# Mutating a nanobody against a PhoU domain-containing protein

The target was a PhoU domain-containing protein from a Methylococcaceae bacterium.

Target sequence: MNRFNSATHISTHFDKELEEIREKVFAMGDLVAQQLDLAIEAFTNGNVELAMQVLKQDDVIDGYESDIDQKCAATIALRQPTGHDLDLLIAVIKVTTELEGIAAKIEGIADITIKLNNSLPADA

Starting nanobody, numbered sequentially rather than by an antibody scheme: QVQLQESGGGLVQAGGSLRLSCAASGSIISISLVTWYRQAPGKQREWVATMLSNGSAFYASSVEGRFTLSRDNAKNTVYLQMNSLKPEDTAVYYCNLRVFLLEYWGQGTQVTVSS

Folding the sequences together gives this model.
Amino acid sequence: MNRFNSATHISTHFDKELEEIREKVFAMGDLVAQQLDLAIEAFTNGNVELAMQVLKQDDVIDGYESDIDQKCAATIALRQPTGHDLDLLIAVIKVTTELEGIAAKIEGIADITIKLNNSLPADA
Amino acid sequence: QVQLQESGGGLVQAGGSLRLSCAASGSIISISLVTWYRQAPGKQREWVATMLSNGSAFYASSVEGRFTLSRDNAKNTVYLQMNSLKPEDTAVYYCNLRVFLLEYWGQGTQVTVSS
Repeated sequence: MNRFNSATHISTHFDKELEEIREKVFAMGDLVAQQLDLAIEAFTNGNVELAMQVLKQDDVIDGYESDIDQKCAATIALRQPTGHDLDLLIAVIKVTTELEGIAAKIEGIADITIKLNNSLPADA
Repeated sequence: QVQLQESGGGLVQAGGSLRLSCAASGSIISISLVTWYRQAPGKQREWVATMLSNGSAFYASSVEGRFTLSRDNAKNTVYLQMNSLKPEDTAVYYCNLRVFLLEYWGQGTQVTVSS
């Protein structure tokens, strides 16, 4: 629909895109925090099954990072934001990169849990 | 301040089904890490199933394929559908919610599976 809208209507569409990106970053952060909680529980209780499930969820967190990066890049290309709005989108990309880094360390905890509580074949 | 009420336990014959409910007194289910545990008499508490806030669910191998987690955010309720029940599923089942630094437990509901 190409009906011309007031400046308020146009601003509302861009603000909605930014809010959707914000919501995805929060959802990613929540998932990372929950993965940490589960990884620590698995480690504390020697629960290898739970640790393996933590490792399986890595694809979901990677999916969030990829989706957020793509939405940010598309928004920059399409809207050509400047000033504060551009700074916000760049900050989002940096935050999601840091969240993925935390998720990688959480996977390390799960890996240690599996190694400490399973007999593994001799390493090559 | 959040209270959990579990329901749906009872006596059932092997091969039967039960649906456990865990209702929260606040609008917290959608942002919670939800876990079910069970404990048989004289045994350690056992992890059964977990659902992340995004709806992803995963299960202990002893129940995978037979148990299904679901939630209804509008009703602030989580469900554990238990199918093809076996005598070894007999236990008190506990609902656990974790929200950031806060943890909430239900009082438990007894499930008894007779042969």

Every structure and effect on binding below was computed, so each is a plausible estimate and not a measurement.

## 1. S32→Y

The first variant put a tyrosine in place of the nanobody's S32, a CDR1 residue that grazed target Q34. Predicted affinity decreased, and the starting nanobody remained the parent sequence. The variant could not be placed reliably on the target, so it is only a guess that the ring was too bulky.

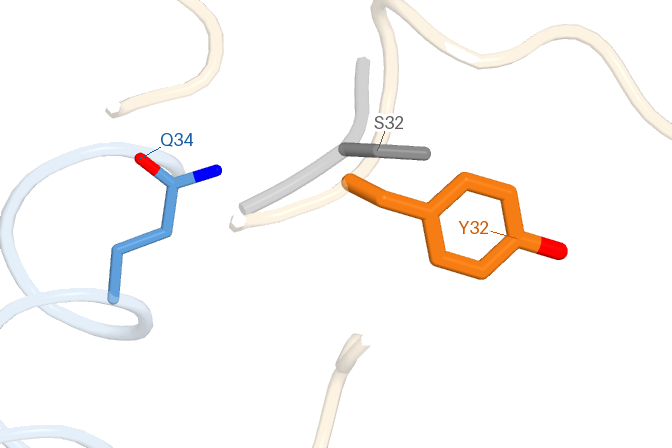
S32→Y near target Q34, with the old side chain in gray, the new one in orange and target residues in blue. Only one of the repeated predictions is pictured each time, with dashes for its possible hydrogen bonds; only those that persist from model to model count as bonds in the text.

## 2. Y59→Q

In CDR2, Y59 lightly touched target Q53 and was changed to glutamine. The calculation favored this variant, which became the parent sequence. Q59 made only marginal contact with target E49 and Q53, too little to explain the gain.

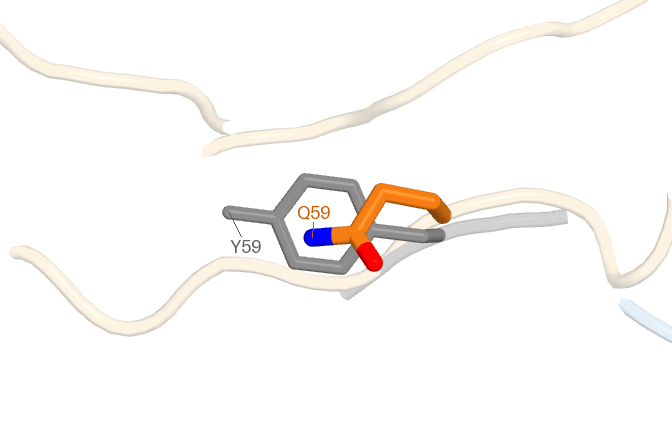
Y59→Q, with no target residue close enough to be drawn.

## 3. S56→N

S56, a CDR2 residue just within reach of target Q57, became asparagine. The predicted effect was positive, and the mutation was kept. N56 formed a hydrogen bond to Q57, probably because its longer amide side chain spanned a gap that serine could not.

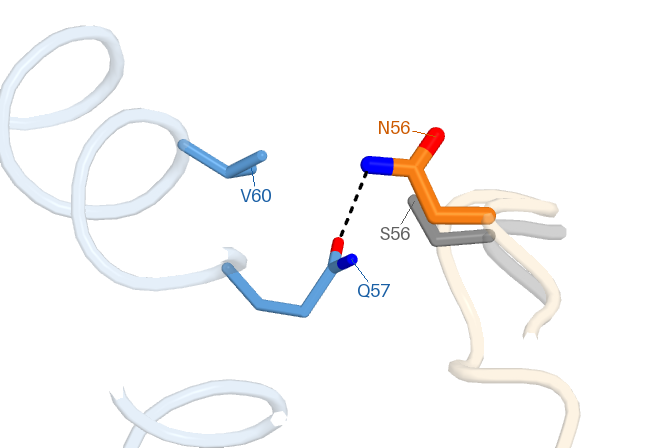
S56→N with target Q57 and V60.

## 4. S32→G, S53→A and F58→L

This variant shortened three side chains. In the parent sequence, S32 brushed target Q34, while in CDR2, S53 hydrogen-bonded to target D30 and Q34, and F58 lay against target Q53 and Q57.

The variant was predicted to bind far worse and was dropped. The nanobody sat differently: G32 had no steady contact, A53 only grazed target A27 and Y64, and L58 rested on Q57 alone. Losing the serine's hydrogen bonds may have contributed, but the three effects could not be separated.

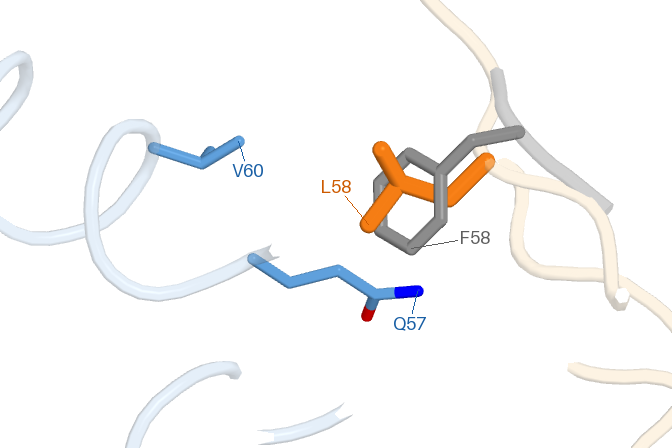
F58→L with target Q57 and V60, the old binder laid onto the new pose.

## 5. F58→L

Here F58→L was made alone, removing the ring that covered target Q53 and Q57. Predicted affinity decreased sharply, so F58 stayed.

L58 still touched both glutamines, and binder Q59 gained a backbone hydrogen bond to Q53. However, binder Y37, L52 and N54 lost their packing against target E41, Q57 and L31, respectively. In this background, the smaller side chain apparently loosened the fit well beyond its own position.

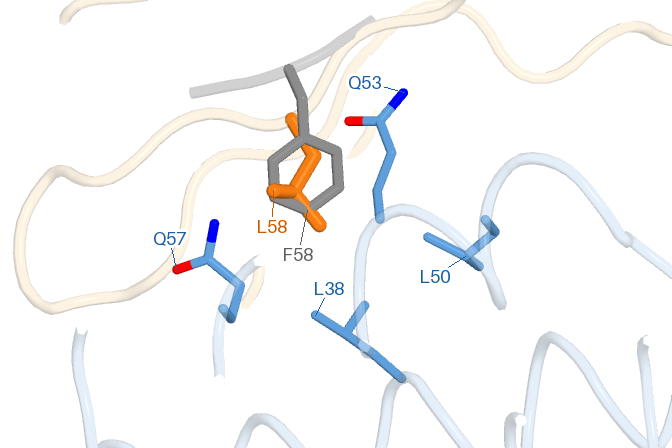
F58→L with target L38, L50, Q53 and Q57.

## 6. R98→Y

R98 in CDR3, which formed a salt bridge with target E41, was replaced by tyrosine. The calculation strongly disfavored the mutation, and it was discarded. No reliable binding geometry emerged. The positive charge probably helped anchor the nanobody at the target's acidic D37 and E41, which a neutral ring could not do.

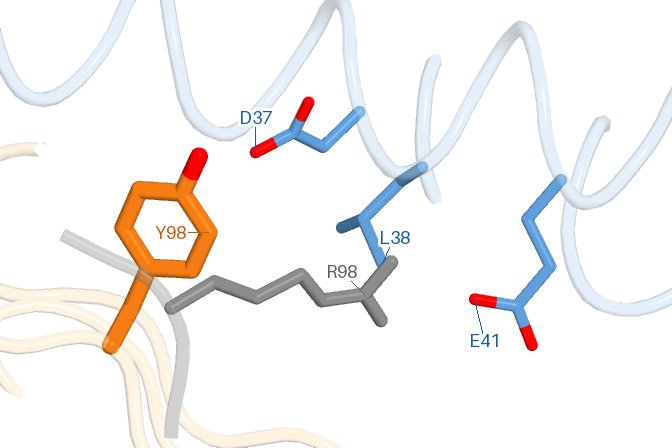
R98→Y with target D37, L38 and E41, the variant laid onto the earlier design's pose.

## 7. L33→K

Lysine replaced L33, a CDR1 residue nestled against target Q34 and L38. This was predicted to destabilize the complex greatly, and leucine was retained. The variant's placement was uncertain. A likely cause was the cost of burying a charge beside nonpolar L38, even with acidic residues nearby.

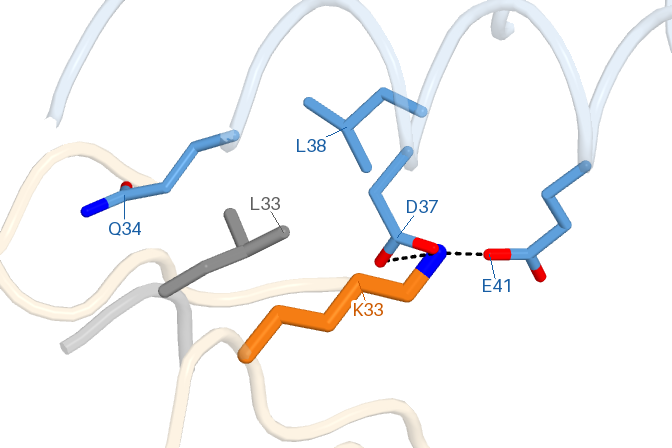
L33→K with target Q34, D37, L38 and E41.

## 8. I31→R

I31 in CDR1 met the target through a backbone hydrogen bond to Q34 and was mutated to arginine. Predicted affinity increased, and R31 joined Q59 and N56 in the parent sequence.

Arginine kept the backbone bond and added a salt bridge with target D30. The gain plausibly came from giving that carboxylate a polar partner, which isoleucine's hydrocarbon side chain could not supply.

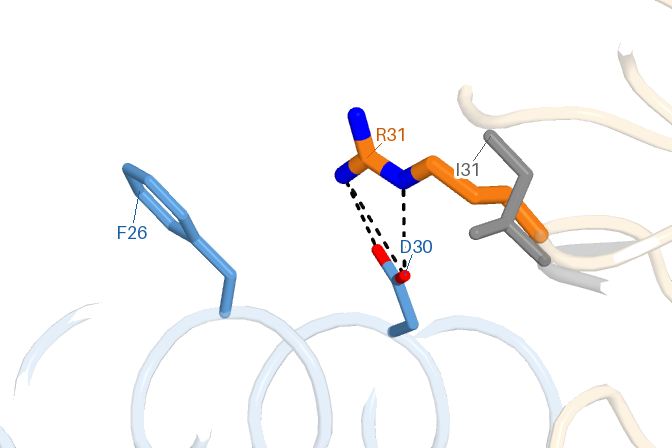
I31→R with target F26 and D30.

## 9. L33→Q

L33, still lying against target Q34 and L38, was changed to uncharged glutamine. The predicted effect was strongly negative, leaving the parent sequence unchanged.

Q33 touched the same residues, and binder F58 gained contact with L38, but binder R31 lost its backbone hydrogen bond to Q34. Together with the lysine result, this suggested that the site needed a hydrophobic side chain, not merely an uncharged one.

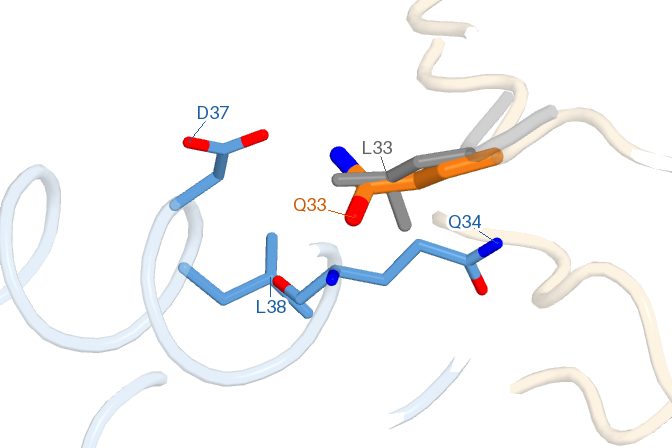
L33→Q with target Q34, D37 and L38.

## 10. S53→Y

S53 hydrogen-bonded to target Q34 through both its side chain and its backbone. With tyrosine there, the nanobody was predicted to bind much worse, so serine stayed.

Y53 kept the backbone bond and spread over target A27, D30 and L31. The side-chain bond to Q34 disappeared, as did binder R31's backbone bond to it. The extra packing apparently could not make up for disturbing the polar network around Q34.

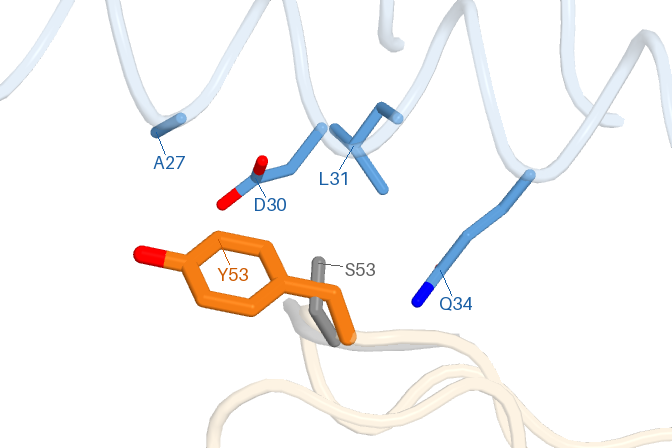
S53→Y with target A27, D30, L31 and Q34.

## 11. F58→L

F58→L was tested again, now with R31 present and the ring still resting on target Q53 and Q57. The calculation disfavored it, by less than before, and it was not kept.

L58 held both contacts, and binder Q59 again gained a backbone hydrogen bond to Q53. Binder L52 traded target Q57 for L38. The packing of binder Y37 and N54 survived this time, perhaps explaining the milder penalty.

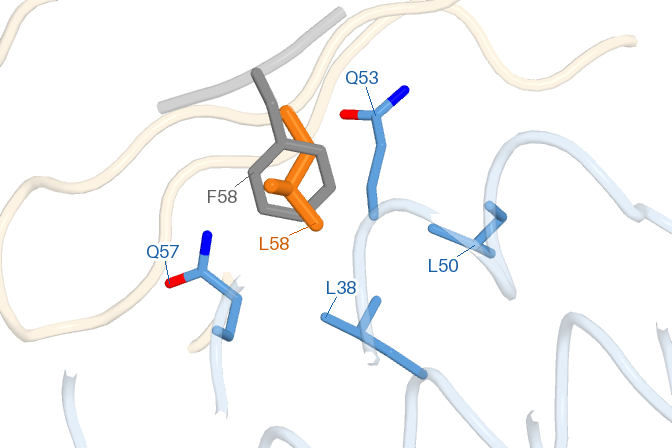
F58→L among target L38, L50, Q53 and Q57.

## 12. R31→H

Histidine replaced R31, which had a salt bridge to target D30 and a backbone hydrogen bond to target Q34. Predicted affinity was essentially unchanged, and the parent sequence kept arginine. H31 preserved the backbone bond and hydrogen-bonded to D30, suggesting that a polar partner could serve here without a full salt bridge.

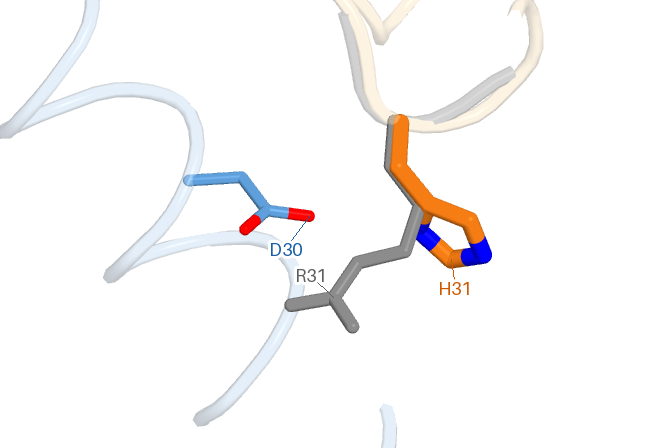
R31→H with target D30.

## 13. F100→L

F100 in CDR3, which only skimmed target D30 and D37, became leucine. The predicted effect was about neutral, and F100 stayed. L100 made the same faint contacts, so neither side chain seemed to contribute much at this acidic edge of the site.

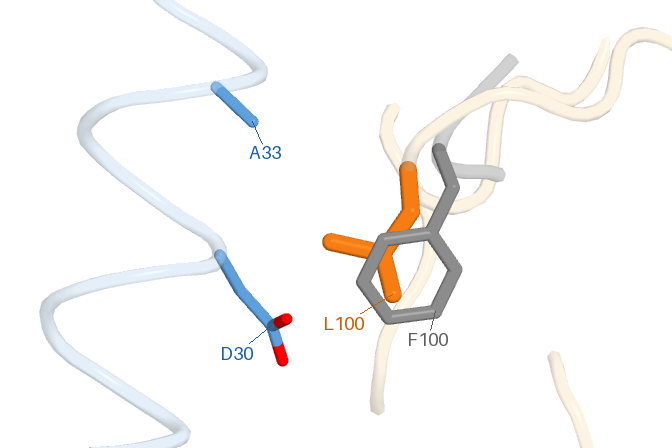
F100→L with target D30 and A33.

## 14. S53→Y, N56→L and F58→W

Three CDR2 residues changed together. S53 had hydrogen-bonded to target Q34 and N56 to target Q57, while F58 covered Q53 and Q57. Predicted affinity fell steeply, and none of the mutations was carried forward.

Y53 lay across target A27, D30 and L31, bonded to the backbone of A27 and kept its own backbone bond to Q34. L56 touched target V60, and W58 added a hydrogen bond to Q53. Yet the side-chain bonds of S53 and N56 were gone, and binder Y37, L52 and N54 lost packing contacts. The bulkier set may have unseated the loop, although S53→Y had been costly even alone.

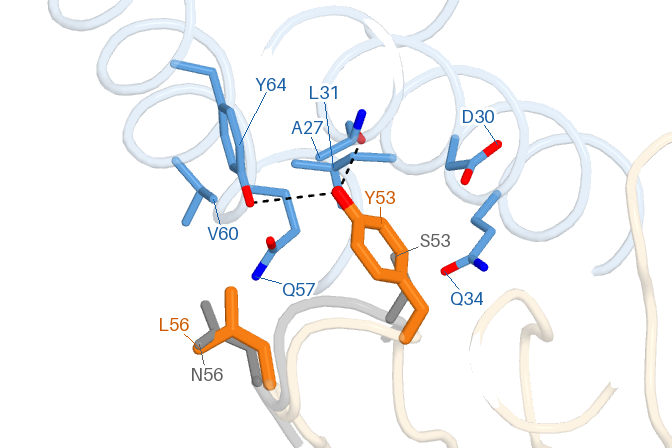
S53→Y and N56→L with target A27, D30, L31, Q34, Q57, V60 and Y64.

## 15. L52→I

L52 in CDR2, in contact with target L31 and Q57, was swapped for its isomer isoleucine. The mutation was predicted to destabilize the complex severely and was rejected.

I52 touched target Q34 and L38 instead, and binder F58 also gained contact with L38. Isoleucine branches closer to the backbone, which may have kept it from spanning L31 and Q57. Shape seemed to matter here as well as hydrophobicity.

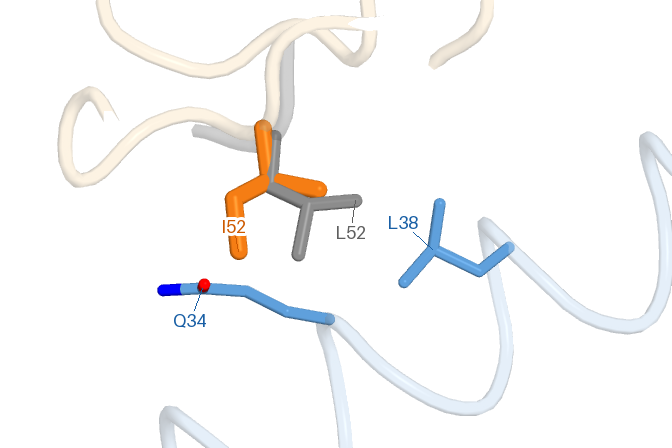
L52→I with target Q34 and L38, the old binder laid onto the new pose.

## 16. R31→Y, L33→G and R98→I

In the parent sequence, R31 and R98 formed salt bridges with target D30 and E41, respectively, and L33 sat against target Q34 and L38. Replacing all three was heavily disfavored by the calculation, and the variant was set aside.

Y31 and G33 scarcely reached the target, while I98 lay against target A33, Q34 and D37. Binder R45 picked up a salt bridge to E41, but binder Y37 lost its hydrogen bond there, and binder E103 came close to the like-charged D37. Poorer charge pairing and lost hydrophobic contact probably both contributed.

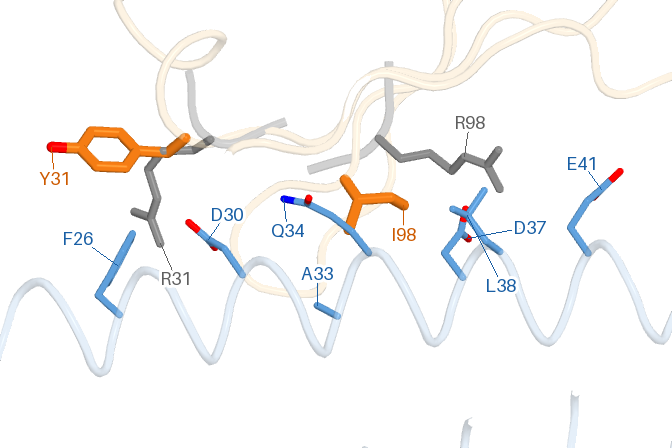
R98→I and R31→Y with target F26, D30, A33, Q34, D37, L38 and E41.

## 17. L52→Y, F58→L and L101→G

Before these mutations, L52 touched target L31 and Q57, F58 touched target Q53 and Q57, and L101 in CDR3 had no lasting target contact. The variant was predicted to bind better, and all three mutations were kept.

Y52 retained L31 and Q57, extended over target Q34, Q35 and L38, and hydrogen-bonded to Q35. L58 kept the ring's partners, and G101 still lacked steady contact. Binder Q59 gained a backbone hydrogen bond to Q53, while binder S61 lost its side-chain bond to target E49.

Because F58→L alone had twice been disfavored, the larger Y52 may have compensated for it or used the room it freed. No variant isolated L52→Y or L101→G, so the credit belonged to the combination.

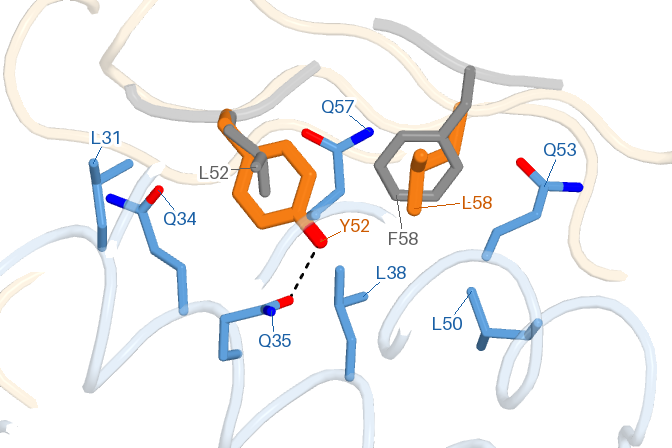
L52→Y and F58→L with target L31, Q34, Q35, L38, L50, Q53 and Q57.

## The final design and what the predictions favored

Variant 17 was the best overall and was predicted to bind far better than the starting nanobody. It carried I31→R, L52→Y, S56→N, F58→L, Y59→Q and L101→G.

Final sequence: QVQLQESGGGLVQAGGSLRLSCAASGSIISRSLVTWYRQAPGKQREWVATMYSNGNALQASSVEGRFTLSRDNAKNTVYLQMNSLKPEDTAVYYCNLRVFGLEYWGQGTQVTVSS

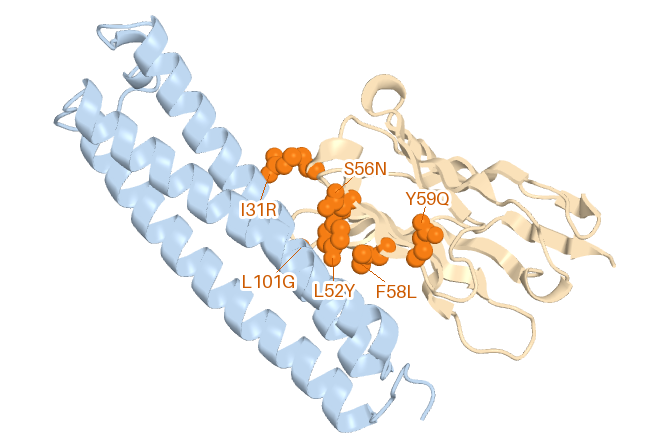
The final complex, with the target in pale blue, the binder in pale orange and side chains that differ from the start as orange spheres.

On this largely helical surface, the predictions favored covering the target's L31 and L38 with leucine at binder position 33 and a side chain at 52 that reached from L31 to Q57. Tyrosine at 52 with leucine at 58 belonged to the best combination; with leucine at 52, phenylalanine was preferred at 58.

Around that core, they favored partners for the target's acids and glutamines: arginine or histidine at 31 for D30, a small serine at 53 for Q34, asparagine at 56 for Q57, and arginine at 98 for E41. Glutamine at 59 was favored for unclear reasons. Framework Y37 and W47 also contacted the target but were never varied.

The changes to avoid, by these predictions, were polar or charged residues at 33, tyrosine at 32 or 53, isoleucine at 52, and loss of the arginine at 98. Added packing was disfavored when it came at the expense of the hydrogen bonds to target Q34.